# Fitting a minibinder to tropomyosin

A lone phenylalanine sits among methionines and isoleucines toward one end of a mostly helical site on tropomyosin from Caenorhabditis briggsae, the target of this 90-residue minibinder. All structures and binding changes here are computational predictions, not observations.

Target sequence: MPYDPEAEIRDLERKIREAQRQTERARHALREREEVLRELDERANEEIRAAQLVRNDELMQAREQSRQMEERIDDFSRRMKEENIDVSEMCTRVKEAAQKNTALKEEYEKLSNELKAVKEASSQGK

Starting binder: MSYEETYEALYKRLEEIKKSKAPKEARKAELLKLFQDALKFLIAMDENNEKLAEKGELSEEEFEDYEKYNFKTLQLNVDIIDLYAAVAAE

Modelled complex:
């Protein structure tokens, strides 16, 4: 059968247009996936911020509870001095325990937040 | 004894003093003893937690248990103080 260069050119041009359409579909799909990933990232960041606000409120409540405990312990120590009962060392140690409890709770929450951030970065990479 | 069992024993002693018909001065003395025992428990929990941490044997679950009962026992010390004041005012 005779060689027909114009038919071959038309066939190649059709294949080129098909490849161009496939490329455009792939780019559109990539942009859609990028937008979904951006939306998921924004939602994750919003959830992290909301969780941080709740934790900050809980820590503020713990600090206030510790302050109230220390005040009540100080009042008790004063009253015991009026009764000539020496409880000063015990009261000091209970106050120190209250302060330590609050400080450890704050440190634990800080480390827990850092661990979650590391785990999220790790799962994004693998 | 677990932290929970020790705490519950201290809590039960406080409740028994609340119901006690013993003389005022006897109840005050028992409350001071209970305050001291609750403090000893706070110290013991701290020492155990520090020993486990130094050995690298402190799990998240055990630290959370320590924190929970440390706080509850601090609250118990305050409750003892409150009852002491109420008994002293009788």
């Amino acid at each position: 059968m005779p060689y027909d260069p114009e038919a071959e050119i038309r066939d190649l041009e059709r294949k080129i247009r098909e490849a161009q359409r496939q490329t455009e579909r792939a780019r559109h799909a990539l942009r859609e996936r990028e937008e979904v990933l951006r939306e998921l990232d924004e939602r994750a960041n919003e959830e992290i911020r909301a969780a941080q606000l709740v934790r900050n409120d809980e820590l503020m409540q713990a600090r206030e509870q510790s302050r109230q405990m220390e005040e009540r312990i100080d009042d008790f120590s004063r009253r015991m001095k009026e009764e000539n009962i020496d409880v000063s060392e015990m009261c000091t140690r209970v106050k120190e325990a209250a302060q330590k409890n609050t400080a450890l709770k704050e440190e634990y929450e800080k480390l827990s937040n850092e661990l979650k951030a590391v785990k999220e970065a790790s799962s994004q990479g693998k | 004894m677990s932290y929970e069992e020790t705490y519950e024993a201290l809590y039960k002693r406080l409740e028994e003093i609340k119901k006690s018909k013993a003389p005022k001065e006897a109840r005050k003395a028992e409350l001071l003893k209970l305050f001291q025992d609750a403090l000893k428990f706070l110290i013991a929990m701290d020492e155990n937690n520090e020993k486990l941490a130094e050995k690298g044997e402190l799990s998240e679950e055990e630290f959370e248990d320590y924190e929970k009962y440390n706080f509850k026992t601090l609250q118990l010390n305050v409750d003892i103080i409150d009852l002491y004041a109420a008994v002293a005012a009788e």

That phenylalanine, target F76, meets F35 from binder helix 2 and I81 and Y84 from binder helix 3. Helix 3 also lies along target M69, N101 and Y108. Each variant is made from and compared with the reference, the best design so far, initially the starting binder.

## 1. L32A, L39I, F71L, I81A

Problem: Does this variant retain, exceed or fall short of the reference's binding?

Solution: It is predicted to fall far short. In the reference, binder L32 touches target I85, L39 meets target M90, R93 and V94, F71 meets target M69, and I81 meets target I73 and F76. The variant cannot be placed reliably. The alanines may remove too much nonpolar surface, though neither is tested alone.

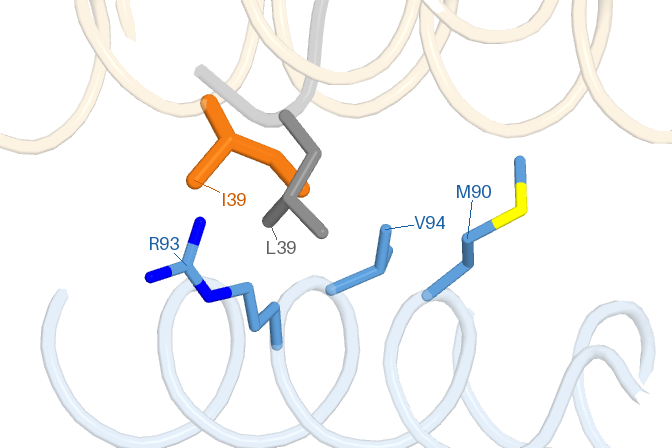
L39I beside target M90, R93 and V94, with the old side chain gray, the new orange and target residues blue. Here and below, any dashes link polar atoms that lie close in one sampled model; the discussion ignores those that don't recur across predictions.

## 2. E64V, E67Y

Problem: Is this variant an improvement over the reference?

Solution: Yes, a predicted improvement, and it becomes the reference. On helix 3, V64 trades a hydrogen bond to target Y108 for packing against Y108, L111 and L115. Binder E67 touched only target K105; Y67 adds target N101, L104 and Y108, hydrogen-bonding to N101. Uncharged side chains plausibly suit this leucine-lined stretch, but the replacements share the credit.

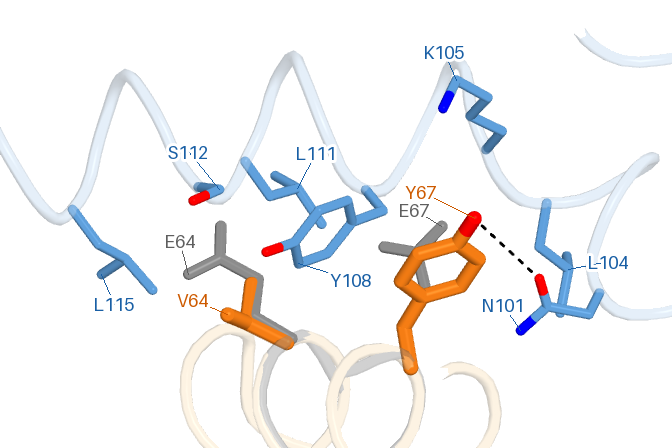
E67Y and E64V near target N101, L104, Y108 and L111, with the old binder overlaid on the new pose.

## 3. E61D, I81Y

Problem: Can I order this variant without worrying about losing binding?

Solution: No, predicted binding drops sharply, and no trustworthy pose emerges. In the reference's helix 3, E61 touches target L115 and I81 rests against target I73 and F76. Tyrosine may fit that nonpolar patch poorly, as alanine may have earlier.

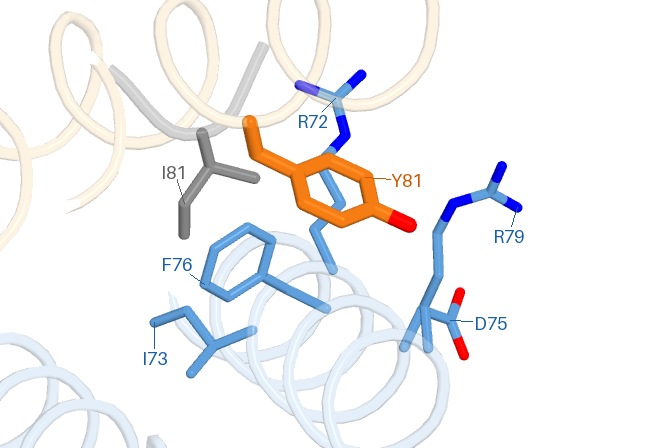
I81Y beside target I73 and F76.

## 4. L32F, Y66H

Problem: Does this pair match, beat or trail the reference?

Solution: It trails far behind in the prediction. On helix 2, F32 keeps target M80 and I85 but leaves F76 for V87 and M90. Binder position 66 only grazes the target with either side chain. Losing F76 may matter, although the histidine could also contribute.

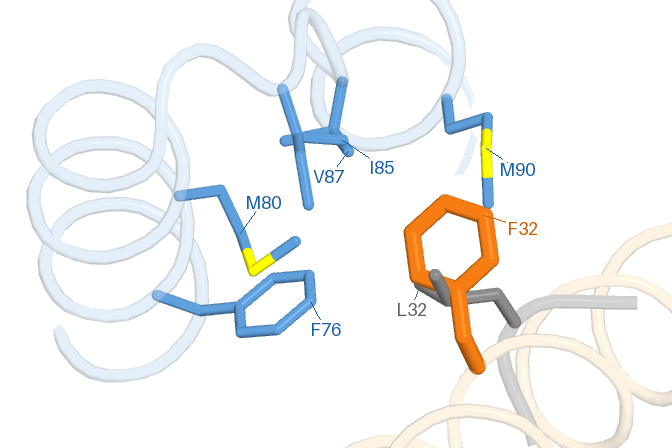
L32F among target F76, M80, I85, V87 and M90.

## 5. L39T, Y67F

Problem: Do these replacements improve on the reference?

Solution: No, they are a predicted step backward. The shorter binder T39 keeps target M90 and V94 but loses R93. Binder F67, lacking the hydroxyl, loses the hydrogen bond to target N101 and the packing against L104 and Y108, a possible cause.

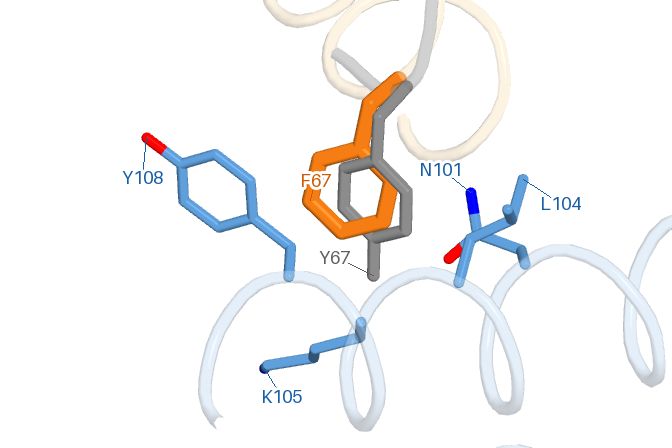
Y67F near target N101, L104, K105 and Y108.

## 6. Y67F, V78A

Problem: Can I make this pair without sacrificing binding?

Solution: No, a large drop is predicted. Binder F67 again lacks the bond to target N101. Along helix 3, A78 gives up packing against target M69 and R72 for a backbone hydrogen bond with R72, suggesting that alanine is too small here.

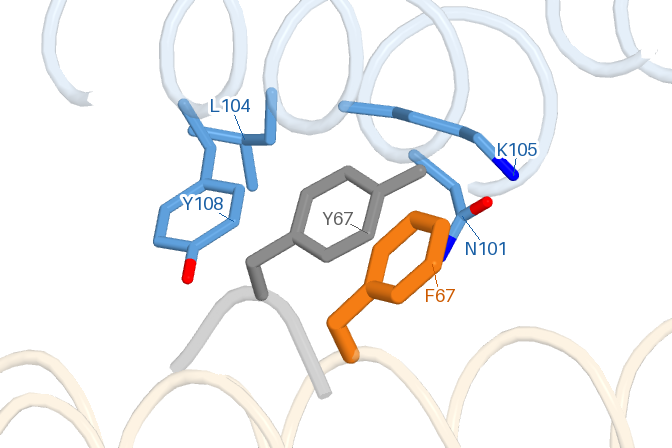
Y67F beside target N101 and K105.

## 7. F71T, A85G

Problem: Does this variant keep, gain or lose binding?

Solution: It keeps about the same predicted binding, and the reference stands. Binder F71 lay against target Q65 and N101; T71 hydrogen-bonds to N101, perhaps compensating for the ring. Binder A85 only brushed target R79, so glycine forfeits little contact.

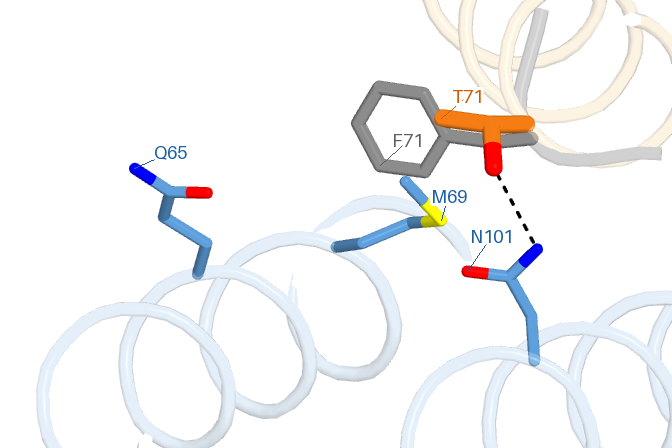
F71T near target Q65, M69 and N101.

## 8. L39T, Y66F, Y67L, N70Q

Problem: Is this combination an advance on the reference?

Solution: Yes, predicted binding improves, and all four replacements enter the reference. Binder L67 lies against target L104 and K105 and makes a backbone hydrogen bond with N101. The longer binder Q70 keeps its predecessor's hydrogen bond to target N101 and adds packing there. Binder F66 skims target L104, while T39 loses target R93. A closer fit around N101 may explain the gain, but no replacement is isolated.

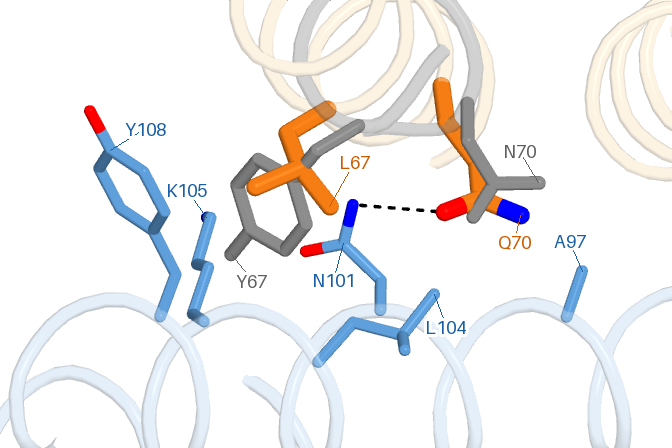
Y67L and N70Q beside target N101, L104 and K105.

## 9. T39L, F63E, F71R, D79Q

Problem: Can I order this set and count on keeping binding?

Solution: No, computed binding falls steeply. Binder F63 covered target L104 and Y108, whereas E63 scarcely reaches L104. Binder R71 abandons target M69 and N101. Binder L39 keeps the same partners, and position 79 has no lasting ones. The new charges probably substitute poorly for aromatic packing.

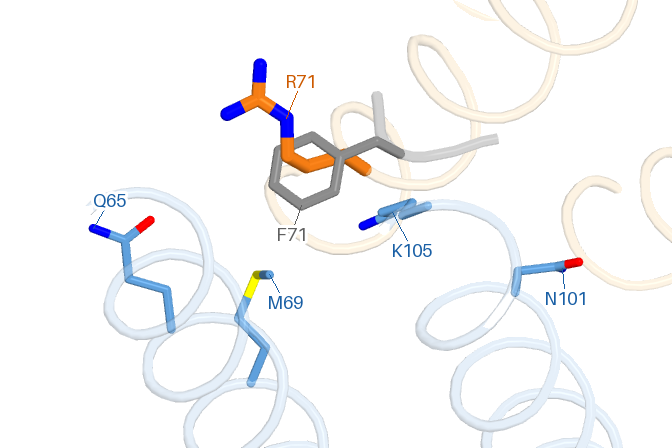
F71R near target M69, N101 and K105.

## 10. Q70R, N77L

Problem: Does this variant equal, exceed or fall short of the reference?

Solution: It is predicted to fall short. Binder R70 leaves target N101 for A97 and L104, hydrogen-bonding to the A97 backbone. Binder L77 still touches target V94. Arginine may be too long to preserve the amide's contact with N101.

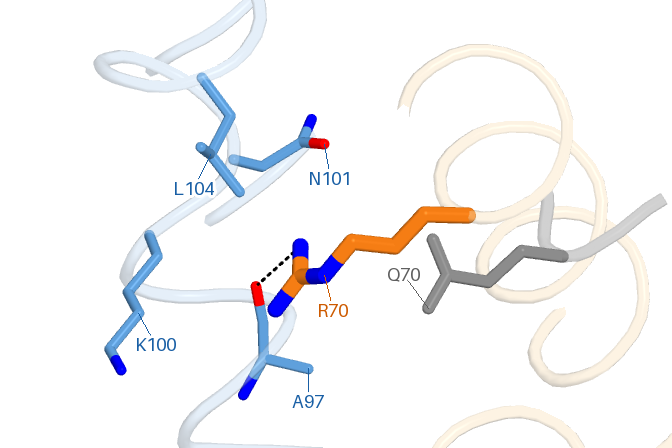
Q70R among target A97, K100, N101 and L104.

## 11. V64L, L67M, F71W, V78I

Problem: Is this variant better than the reference?

Solution: No, it is modelled as on par and is not carried forward. Binder L64 stays on target Y108, while M67, W71 and I78 add packing against target N101, Q65 and I73, respectively. Binder L74 loses target N101. Helix 3 seems to accommodate the extra bulk without profiting.

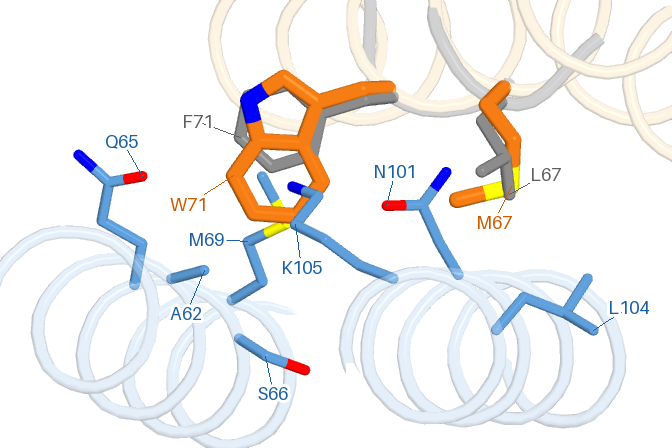
F71W and L67M near target Q65, M69, N101 and L104.

## 12. F71H, V78E

Problem: Can I introduce these without losing binding?

Solution: Yes, binding is expected to hold steady; the reference stays. Binder H71 turns from target M69 and N101 to hydrogen-bond with K105. Binder E78 keeps valine's packing against target M69 and R72 and adds a salt bridge to R72, which probably accommodates its charge.

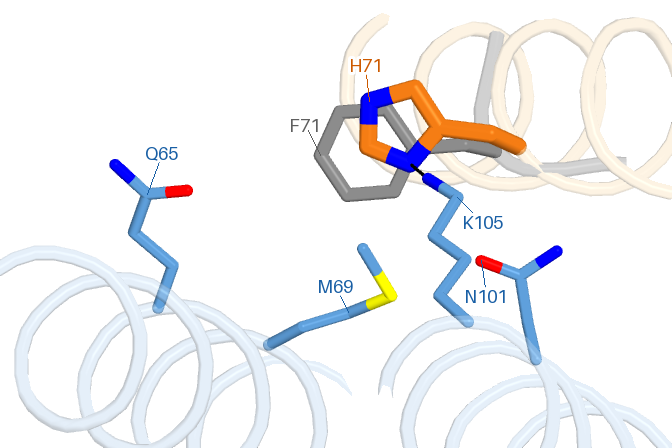
F71H beside target M69, N101 and K105.

## 13. K28M, V64E, Q70R, Q75K

Problem: Does binding hold, rise or fall with this variant?

Solution: Predicted binding falls greatly, and the binder shifts. Binder R70 leaves target N101 for a salt bridge with target E70. Binder E64 loses target Y108, K75 only grazes target M69, and M28 brushes target M90 instead of E83. Arginine 70 is again a suspect, but the movement obscures individual effects.

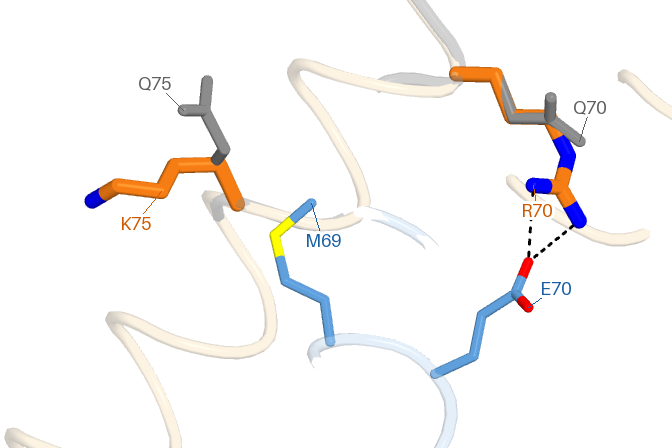
Q70R and Q75K near target M69 and E70, with the old binder overlaid on the new pose.

## 14. L67S, F71V

Problem: Does this pair improve on the reference?

Solution: No, it is a computed step backward. Binder S67 touches target L104 and Y108 but loses K105 and the backbone bond with N101. Binder V71 leaves target M69 and N101 for K105. Binder D46 also loses its salt bridge to target K100. Shrinking both side chains may loosen this region.

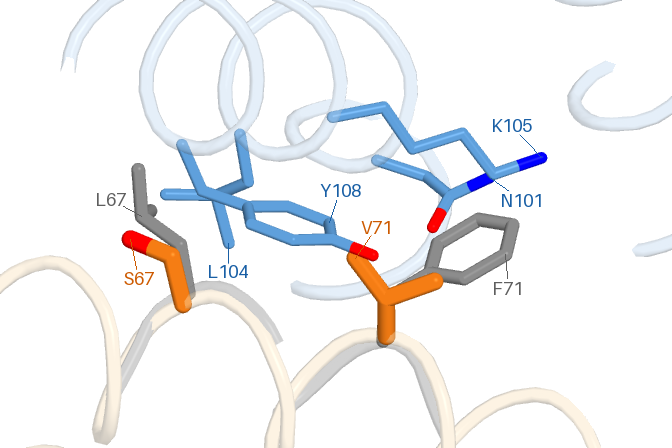
F71V and L67S near target N101, L104, K105 and Y108, with the old binder overlaid on the new pose.

## 15. E60L, V64T, F71H, L74F

Problem: Can I order this variant with no cost to binding?

Solution: No, binding is predicted to drop. Binder L60 and T64 still touch target Y108, but leucine cannot keep glutamate's hydrogen bond. Binder H71 makes only glancing contacts. Binder F74 gains target I73 but loses A97 and N101, so a ring may fit this central spot less well than leucine.

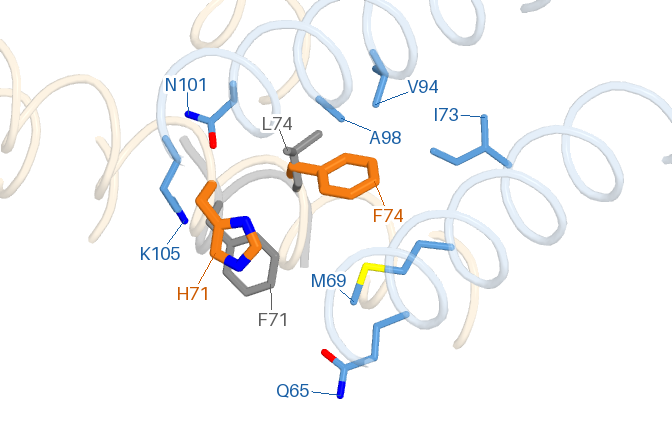
L74F and F71H among target M69, I73, V94, A98 and N101.

## 16. K28H, E50Y, V64E, F71Y

Problem: Does this variant match, surpass or trail the reference?

Solution: It is predicted to match the reference, which stays. Binder H28 and Y50 make no lasting contact, costing E50's salt bridge to target K100. Binder E64 packs against and hydrogen-bonds to target Y108, while Y71 keeps target M69 and bonds to Q65. These gains may offset the losses.

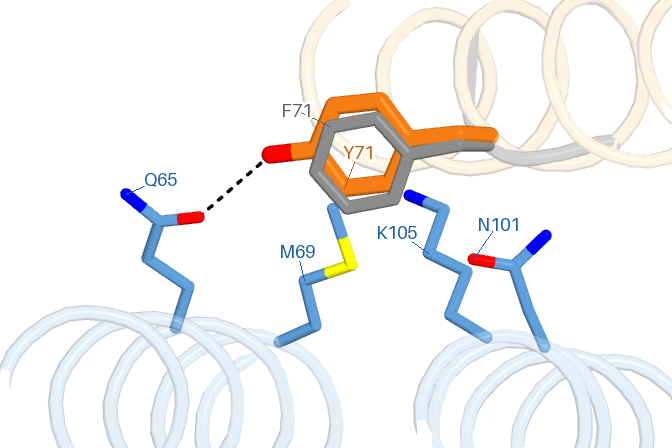
F71Y beside target Q65 and M69.

## 17. T39V, I43V

Problem: Is this variant an improvement?

Solution: No, predicted binding is level, and the reference is unchanged. On helix 2, V39 keeps target M90 and exchanges V94 for R93, while binder V43 still reaches R93. Valine resembles both outgoing side chains in shape, which may explain the tolerance.

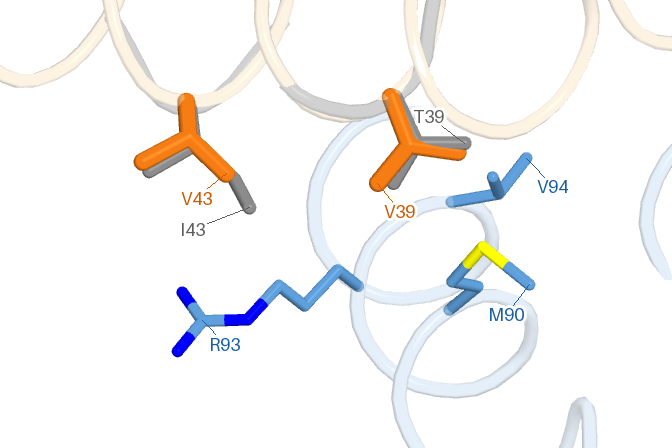
T39V and I43V near target M90, R93 and V94.

## 18. Q36N, I43Q, E60Y, L74R

Problem: Can I order this combination without risking binding?

Solution: No, a large loss is predicted, with no dependable pose. In the reference, binder Q36, I43 and E60 meet target M90, R93 and Y108, respectively, and L74 nestles among target M69, V94, A97, A98 and N101. Burying arginine's charge there is a plausible but unproven cause.

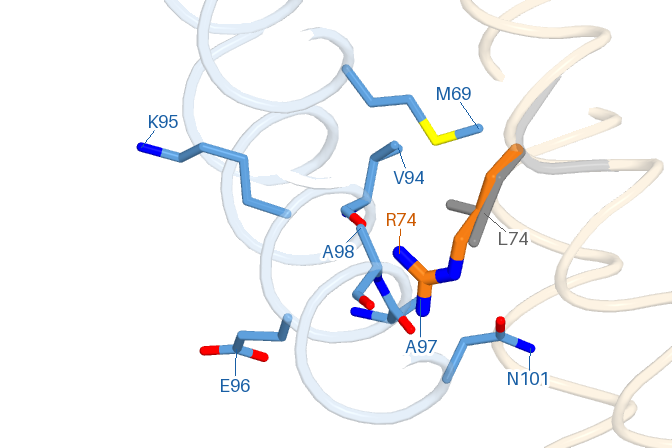
L74R among target M69, V94, A97, A98 and N101, with the variant overlaid on the earlier design's pose.

## What this target wants

The best design by prediction is variant 8, which differs from the start by L39T, E64V, Y66F, E67L and N70Q.

Final binder: MSYEETYEALYKRLEEIKKSKAPKEARKAELLKLFQDATKFLIAMDENNEKLAEKGELSEEEFVDFLKYQFKTLQLNVDIIDLYAAVAAE

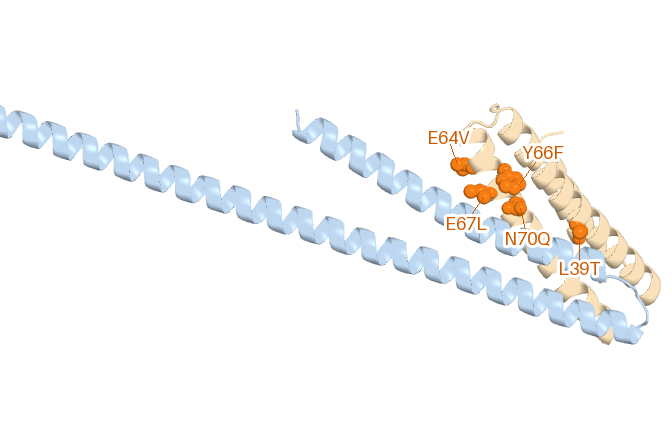
The final complex, with the target pale blue, the binder pale orange and side chains changed from the start as orange spheres.

The predictions favor a nonpolar core: binder L32 on target I85, binder F35, I81 and Y84 around target F76, and binder L74 between target M69 and V94. Along target N101, L104 and Y108, they favor binder F63, a sizeable uncharged residue such as leucine at 67, and an amide at 70. Acidic binder D46 and D82 pair with target K100 and R72, though neither is varied.

Other binder positions look more forgiving: 64 accepts valine, leucine and sometimes glutamate, 71 several rings or threonine, and 78 valine, isoleucine or glutamate.

Because replacements always come in groups, the warnings are inferences. In the binder, the predictions disfavor alanine or aromatic rings at 32 and 81, glutamate at 63, serine or phenylalanine at 67, arginine at 70, arginine or phenylalanine at 74, and alanine at 78.